# Nanobody substitutions at the surface of a DUF1643 domain-containing protein

The nanobody covered a patch of helices and loops on its target, a DUF1643 domain-containing protein, where nonpolar side chains lay beside an acidic loop. All structures and binding effects described here were predicted by computation, and none was measured.

Target sequence: MSAIISECGKYRYRLDRDCSPPFEGSKVYAYFGVNPSTADASTDDATVRKWRGFTERNGGHRFIVGNVFCYRATDVKELRKVDDPFGPESVDYFQSILAEADILVPCWGSLSKLPKHLRGCPPQLLQWMLRSGKPVMCFGLTRCDQPKHPLMLGYDTPLQELAGSW

Starting binder sequence: EVQLVESGGGVVQPGRSLRLSCAASGFDIIASTMHWVRQAPGKGLEWIGNIGFLLYTKYNPSLKSLVTISRDDSTNTLYLQMNSLRAEDTAIYYCARSTRGGTRDVSYFDSWGKGTLVTVSS

This is the structural model for those sequences.
């Protein structure tokens, strides 16, 4: 259990979790939500437990959690007032996650909860993932064609490939 | 070697629009925060705005309705669109890079272009 948190404490750039020792054919999954919570910096919350369960059921031995915005906030609406929702190291850590993971899984859900000026950011991150050459998978799409958040999904929900044509 | 080269300045009539370009080399602008700054005759530097990760933009509130910052990642080029130009918009316009996200403080800008002069005159 580890996390990369900024020196000022405002940003979490990545969170790493082991599920098992590596085994033949096992994968490293990277999941990308909206932003990290402040309440659960040192412990697993319900979403992290869901990611663990999906990773284990889909042949993964380890997973990495990234986010569109690295600013730590319990309520995504708090991002409206934040001067820098990414933090100074967000690009470097995003690139490190892309390099390390075998499978990328955007799962930020509907954009309607985001402040309007931020709603363009998740599609841009998706484009970075699609250009990486790594498989990009999701738990399905919302009505607005955004990758579903896993919290309310059953573990029998299949991962499906995101096509490069949006 | 990091280089930033502004272009598109010149003499323009009040009320018109102008687009400035900043060609970047030696680094990838998609991975940096890029800024526009101007300096009117006899005045200090005025931060106009920036564009950073995932195309996130911020603007000086006094200029927000008059300017738009964009970039083209395929050509590594930063743009400043200025509309409804006024005489007080006469200035040297600079592009700059910072490696620290969220800053408007020019002391954290590590690379600057030479600037391009915009003169708004009838």
């Amino acid at each position: 259990m580890s996390a990369i948190i900024s020196e000022c404490g405002k940003y979490r750039y990545r969170l790493d979790r082991d599920c098992s020792p590596p085994f033949e054919g096992s994968k490293v999954y990277a999941y990308f939500g909206v932003n990290p919570s402040t309440a659960d910096a040192s412990t697993d919350d319900a979403t992290v437990r869901k990611w663990r369960g999906f990773t284990e059921r889909n042949g993964g031995h380890r997973f990495i959690v990234g986010n569109v915005f690295c600013y730590r906030a319990t309520d995504v609406k708090e991002l409206r007032k934040v001067d820098d929702p990414f933090g100074p190291e967000s690009v470097d850590y995003f690139q490190s996650i892309l390099a390390e993971a075998d499978i990328l899984v955007p799962c930020w859900g509907s954009l309607s909860k985001l402040p309007k000026h931020l709603r363009g950011c998740p599609p841009q991150l998706l484009q970075w993932m699609l250009r990486s050459g790594k498989p990009v998978m999701c738990f399905g799409l919302t009505r607005c064609d955004q990758p579903k958040h896993p919290l309310m999904l059953g573990y029998d929900t299949p991962l499906q490939e995101l096509a490069g044509s949006w | 070697e990091v280089q930033l080269v502004e272009s598109g300045g010149g003499v323009v009539q009040p009320g018109r629009s102008l687009r400035l370009s900043c060609a970047a080399s030696g680094f990838d602008i998609i991975a940096s925060t890029m800024h526009w700054v101007r300096q009117a005759p006899g005045k200090g530097l005025e931060w106009i705005g920036n564009i950073g990760f995932l195309l996130y933009t911020k603007y000086n509130p006094s200029l927000k309705s008059l300017v738009t910052i964009s970039r083209d990642d395929s050509t590594n080029t930063l743009y400043l669109q200025m509309n409804s130009l006024r005489a007080e918009d006469t200035a040297i316009y600079y592009c700059a890079r910072s490696t620290r996200g969220g800053t408007r403080d020019v002391s954290y800008f590590d690379s600057w272009g030479k600037g391009t002069l915009v003169t708004v005159s009838s």

Numbering is sequential along each chain and follows no antibody scheme. Initially, binder residues Phe53 to Tyr56 in CDR2 lay over the nonpolar patch, while binder Lys58 and Arg104 formed salt bridges with target Asp83. Each round made substitutions in the running best binder, beginning with the starting design.

## Round 1

The binder received leucine in place of Ile30, phenylalanine in place of Leu54 and isoleucine in place of Gly101. Ile30 had rested on target Trp128, Leu54 had nestled among target Phe86, Cys121, Gln124 and Leu125, and Gly101 had grazed target Asp84 and Pro88.

In this variant, predicted recognition of the target was far poorer than in the running best. No reliable binding pose emerged. A phenyl ring may have been too bulky at position 54, although that substitution was not isolated.

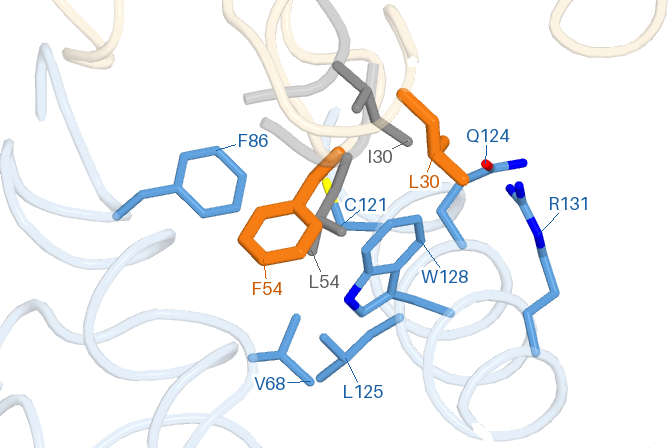
Phenylalanine in place of Leu54 and leucine in place of Ile30 near target Phe86, Leu125 and Trp128, with old side chains gray, new ones orange and target residues blue. Here and below, any dashes link polar atoms that lie close in one sampled model; the description keeps to bonds found in a majority of the models.

## Round 2

This round put tyrosine in place of Phe53 and lysine in place of Tyr56. Phe53 had contacted target Phe86, Ser90, Val91, Phe94 and Trp128, and Tyr56 had covered target Pro85, Phe86, His117 and Leu118.

Binding was expected to decrease sharply relative to the running best. The binder could not be placed with confidence. Burying either a hydroxyl or a charge against this largely nonpolar surface was plausibly costly.

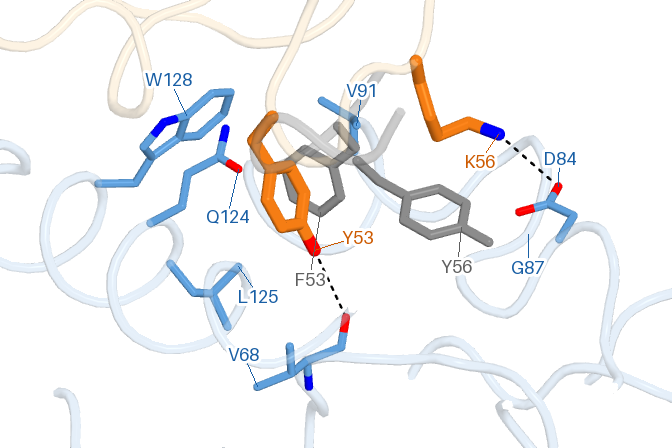
Tyrosine in place of Phe53 and lysine in place of Tyr56, with target Asp84, Val91 and Trp128.

## Round 3

The substitutions were glutamine in place of Lys58 and lysine in place of Arg100. Lys58 had engaged both the charge and the backbone of target Asp83, while Arg100 had only brushed target Pro88.

Predicted affinity rose, and this variant became the running best. Gln58 hydrogen-bonded to the backbone and side chain of target Asp83, and Lys100 lay against target Pro88 and formed a salt bridge with target Glu89. Binder Tyr56 and Gly101 gained hydrogen bonds to the backbones of target Asp83 and Pro88, respectively. Together, the substitutions appeared to improve the fit along the acidic loop.

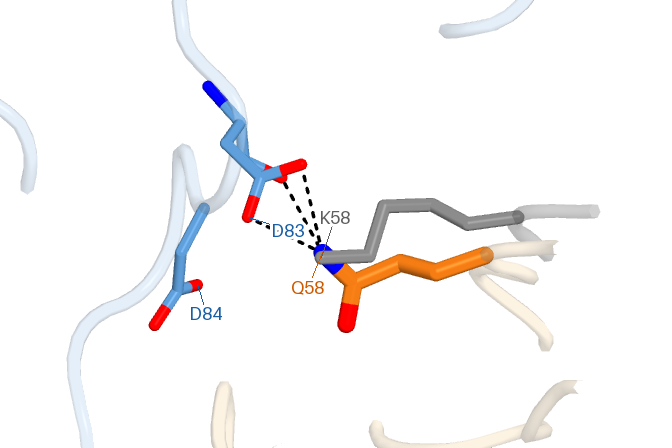
Glutamine in place of Lys58, with target Asp83 and Asp84.

## Round 4

The variant carried methionine in place of Tyr56, isoleucine in place of Gly101 and tyrosine in place of Arg104. The old residues had supplied the two backbone hydrogen bonds just described and a salt bridge to target Asp83.

Under these substitutions, modelled affinity moved steeply downward. Met56 kept the packing on target Pro85, Phe86 and Leu118, and Ile101 met target Asp84, but all three polar links disappeared. Binder Lys100 also lost its contacts. Nonpolar packing apparently could not replace this network.

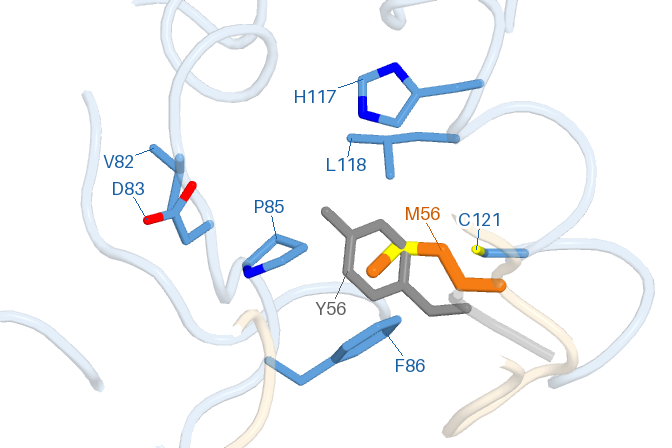
Methionine in place of Tyr56, with target Asp83, Pro85, Phe86 and Leu118.

## Round 5

This round introduced threonine in place of Ala31, arginine in place of Gly101 and leucine in place of Gly102. Ala31 had skimmed target Val91, Gln95 and Trp128, Gly101 had hydrogen-bonded to target Pro88, and Gly102 had grazed target Asp84.

Computed binding strength seemed lower than for the running best. Leu102 settled against target Asp84, while Thr31 and Arg101 made only glancing contacts. The backbone hydrogen bonds from binder positions 56 and 101 were lost, along with the contacts of binder Lys100, which may explain the decline.

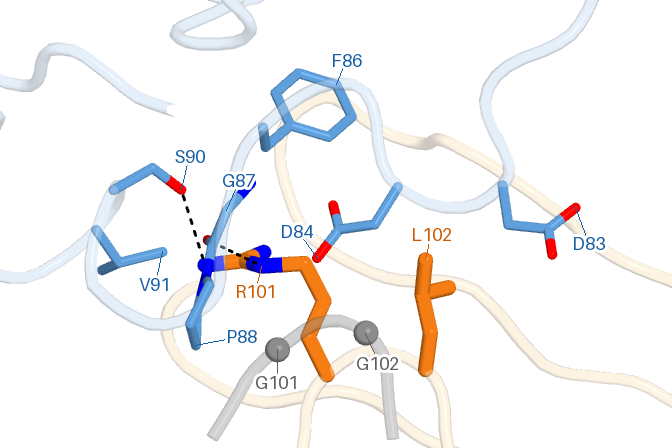
Arginine in place of Gly101 and leucine in place of Gly102, with target Asp84 and Pro88.

## Round 6

The binder received histidine in place of Leu54, which had occupied the pocket by target Phe86 and Leu125, and valine in place of Gln58, which had hydrogen-bonded to target Asp83.

Predicted affinity decreased greatly relative to the running best, and no dependable pose was found. Histidine is polar for such a pocket, and a valine side chain cannot form hydrogen bonds, so either could have been responsible.

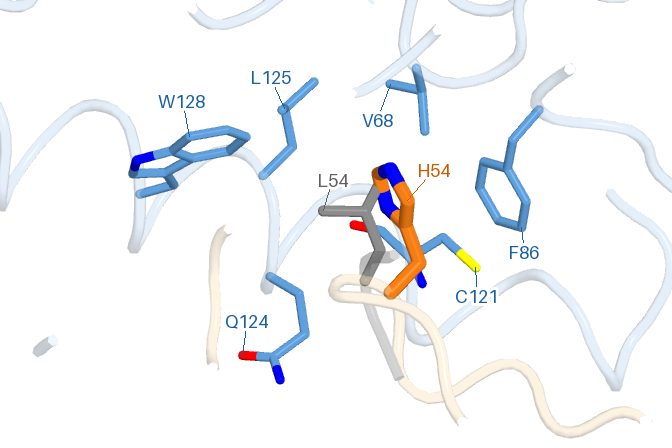
Histidine in place of Leu54, with target Phe86, Cys121, Gln124 and Leu125.

## Round 7

The substitutions were glutamate in place of Ala31, arginine in place of Lys100 and aspartate in place of Thr103. Ala31 had sat at the interface edge, Lys100 had engaged target Pro88 and Glu89, and Thr103 had lacked a stable partner.

Predicted recognition was poorer than in the running best. Arg100 merely brushed target Pro88 and formed no salt bridge, Glu31 stayed peripheral, and Asp103 found no partner. The lost bridge, or added negative charge near an acidic surface, may have contributed.

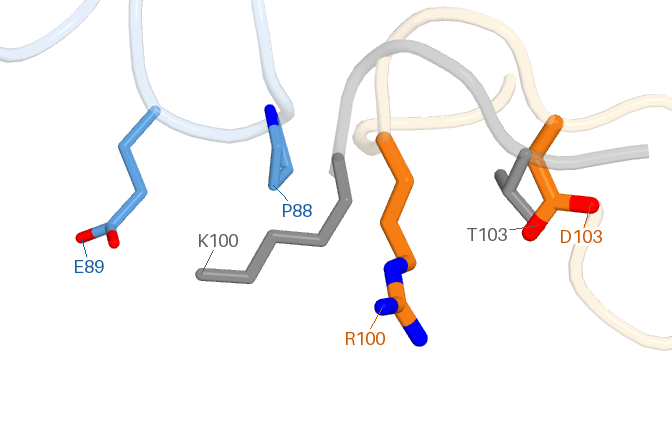
Arginine in place of Lys100 and aspartate in place of Thr103, with target Pro88 and Glu89.

## Round 8

This round put threonine in place of Ala31, which had skimmed target Val91, Gln95 and Trp128, and isoleucine in place of Val106, which had made no lasting contact.

Binding was expected to stay about level with the running best, which was retained. Thr31 lightly touched target Val91 and Gln95, and Ile106 remained unengaged, suggesting that neither bore much of the interaction.

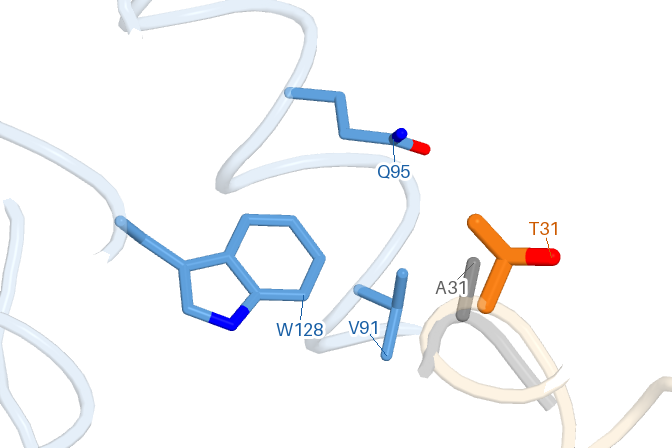
Threonine in place of Ala31, with target Val91, Gln95 and Trp128.

## Round 9

The variant carried glutamate in place of Ile30, leucine in place of Gly102 and serine in place of Thr103. Ile30 had rested on target Trp128, Gly102 had grazed target Asp84, and Thr103 had been unengaged.

Predicted affinity rose, and all three substitutions entered the running best. Glu30 kept the packing on target Trp128, added a hydrogen bond to it and formed a salt bridge with target Arg131. Leu102 leaned on target Asp84, while Ser103 had no partner. These gains apparently outweighed the loss of the links from binder Lys100 and Gly101 to the loop around target Pro88.

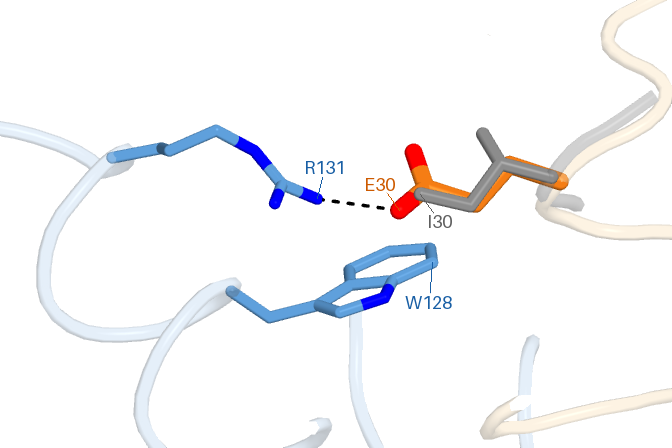
Glutamate in place of Ile30, with target Trp128 and Arg131.

## Round 10

The binder received arginine in place of Gly101, by now only brushing target Pro88, and isoleucine in place of the unengaged Val106.

Under this pair, modelled affinity moved downward. Arg101 likewise just brushed target Pro88, and Ile106 made no lasting contact, so the contacts did not explain the decline.

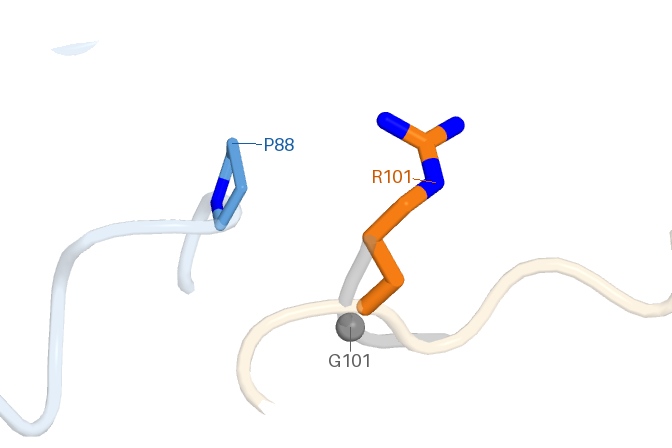
Arginine in place of Gly101, with target Pro88.

## Round 11

This round combined threonine in place of Ala31, alanine in place of Ser32 and isoleucine in place of Val106. Of the old residues, only Ala31 had reached the target, and only lightly.

Computed binding strength seemed roughly level with the running best, which was kept. Thr31 packed against target Val91, but binder Glu30 lost its hydrogen bond to target Trp128, possibly an even trade.

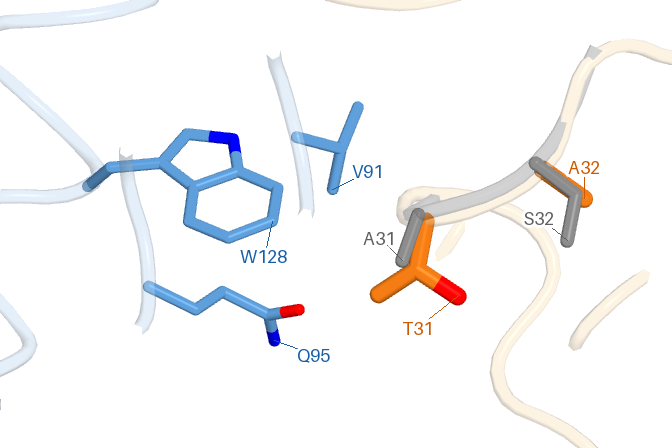
Threonine in place of Ala31 and alanine in place of Ser32, with target Val91, Gln95 and Trp128.

## Round 12

The substitutions were tryptophan in place of Leu54, asparagine in place of Gln58 and tryptophan in place of Gly101. The old residues had, respectively, filled the nonpolar pocket, hydrogen-bonded to target Asp83 and grazed target Pro88.

Predicted affinity decreased greatly relative to the running best, and the binder's placement became uncertain. As with phenylalanine and histidine, a ring at position 54 may have fitted poorly, though the accompanying substitutions could also have mattered.

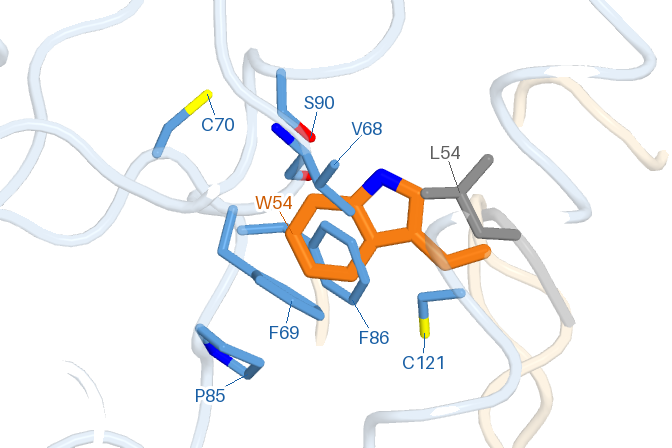
Tryptophan in place of Leu54, overlaid on the earlier design's pose, with target Val68, Phe86 and Cys121.

## Round 13

The variant carried threonine in place of Asp28, threonine in place of Ala31 and alanine in place of Ser32. Asp28 and Ser32 had lacked stable partners, and Ala31 had been peripheral.

Predicted recognition was about equal to that of the running best, and nothing was carried forward. Thr28 and Ala32 stayed unengaged. Thr31 again met target Val91, a gain perhaps offset when binder Gln58 lost its hydrogen bond to the side chain of target Asp83.

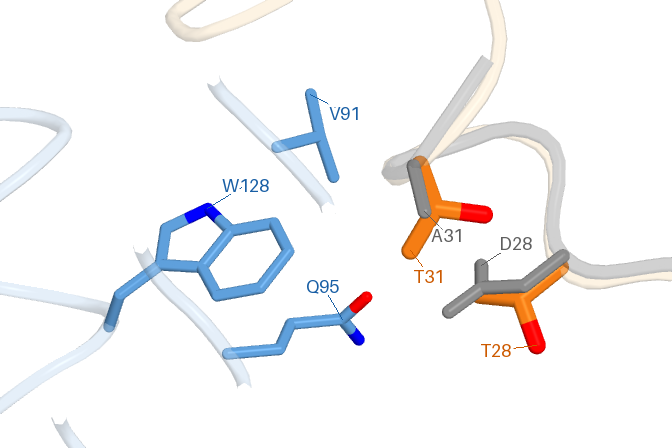
Threonine in place of both Ala31 and Asp28, with target Val91, Gln95 and Trp128.

## Round 14

This round introduced threonine in place of Asp28, glycine in place of Ser98 and arginine in place of Gly101. Gly101 had skimmed target Pro88, and the others had made no lasting contact.

Binding was expected to increase, and the variant became the running best. The new residues added no contacts themselves, and binder Phe53 lost one with target Leu125. However, binder Lys100 returned to target Pro88 and formed salt bridges with target Glu89 and Asp92. An indirect effect on CDR3 shape or overall charge seemed plausible. Arg101 had also appeared in two poorer variants and could not be credited alone.

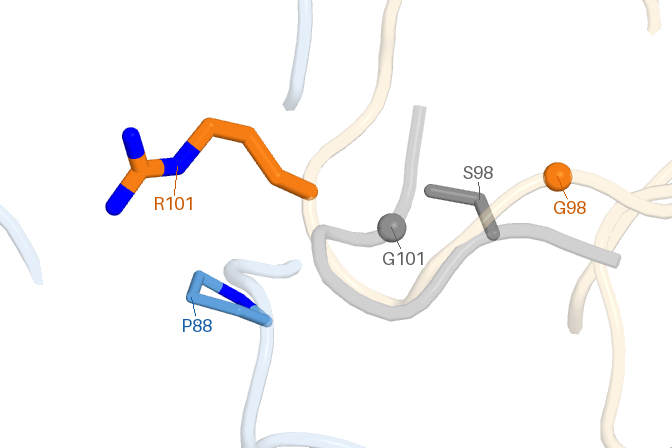
Arginine in place of Gly101 and glycine in place of Ser98, with target Pro88.

## Round 15

The binder received isoleucine in place of Glu30, lysine in place of Gln58 and tyrosine in place of Lys100. Glu30 had engaged target Trp128 and Arg131, Gln58 had held target Asp83, and Lys100 had reached target Pro88, Glu89 and Asp92.

Predicted affinity fell far below that of the running best. Ile30 and Tyr100 retained only packing, on target Trp128 and Pro88 respectively. Lys58 formed a salt bridge with target Asp83, but binder positions 56 and 58 lost their hydrogen bonds to its backbone. The combined polar losses probably drove the decline.

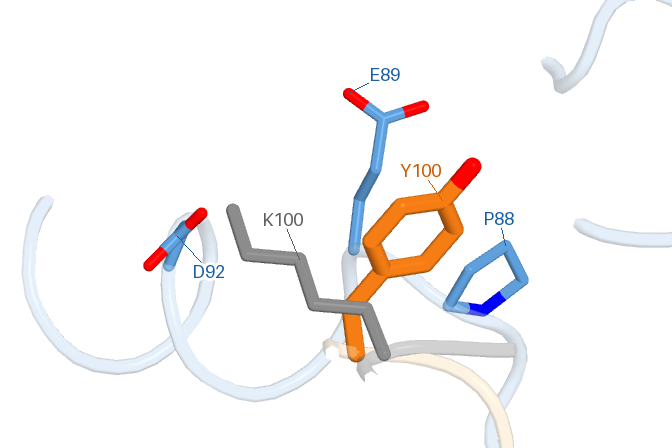
Tyrosine in place of Lys100, with target Pro88, Glu89 and Asp92.

## Round 16

The substitutions were lysine in place of Glu30, histidine in place of Leu55 and lysine in place of Arg101. Glu30 had engaged target Trp128 and Arg131, Leu55 had rested on target Gln124, and Arg101 had grazed target Pro88.

Under these substitutions, modelled affinity moved sharply downward. The binder adopted a different pose, in which Lys30 made a backbone hydrogen bond with target Gln124, His55 had no stable partner and Lys101 met target Asp145. Repulsion between binder Lys30 and target Arg131 may have contributed.

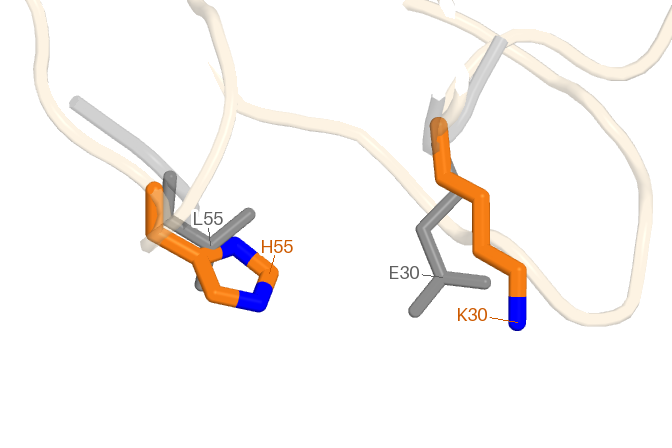
Lysine in place of Glu30 and histidine in place of Leu55, with the old binder overlaid on the new pose and no target residue near enough to draw.

## The final design and the target's preferences

The overall best design came from round 14 and combined the substitutions of rounds 3, 9 and 14. Its predicted binding was far better than that of the starting design, and its interface was modelled with confidence.

Final binder sequence: EVQLVESGGGVVQPGRSLRLSCAASGFTIEASTMHWVRQAPGKGLEWIGNIGFLLYTQYNPSLKSLVTISRDDSTNTLYLQMNSLRAEDTAIYYCARGTKRLSRDVSYFDSWGKGTLVTVSS

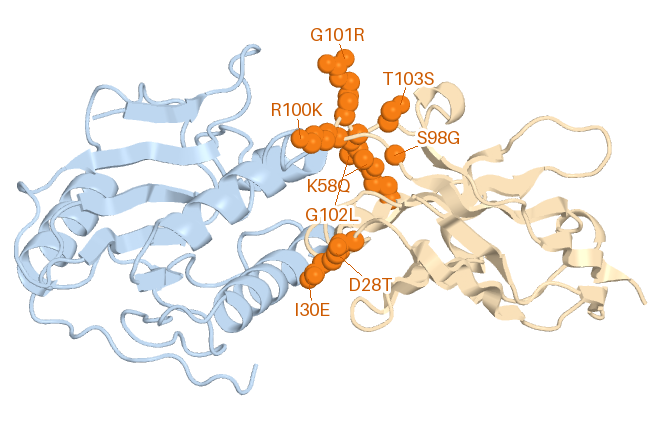
The final complex, with the target pale blue, the binder pale orange and side chains that differ from the start as orange spheres.

The predictions favored a nonpolar CDR2 core, with binder Phe53, Leu54, Leu55 and Tyr56 covering the surface around target Phe86, Gln124 and Trp128. Around it, they favored matched polar partners: glutamate at binder position 30 for target Trp128 and Arg131, tyrosine at 56 and glutamine at 58 for hydrogen bonds to target Asp83, and lysine at 100 for target Glu89 and Asp92. Binder Leu102 added packing against target Asp84, while modest substitutions at binder positions 31, 32 and 106 made little difference.

The predictions disfavored variants with rings at binder position 54, more polar residues in the core, a positive charge facing target Arg131, or nonpolar packing in exchange for the polar links to target Asp83. Because substitutions always came in groups, each preference for a single position remained an inference.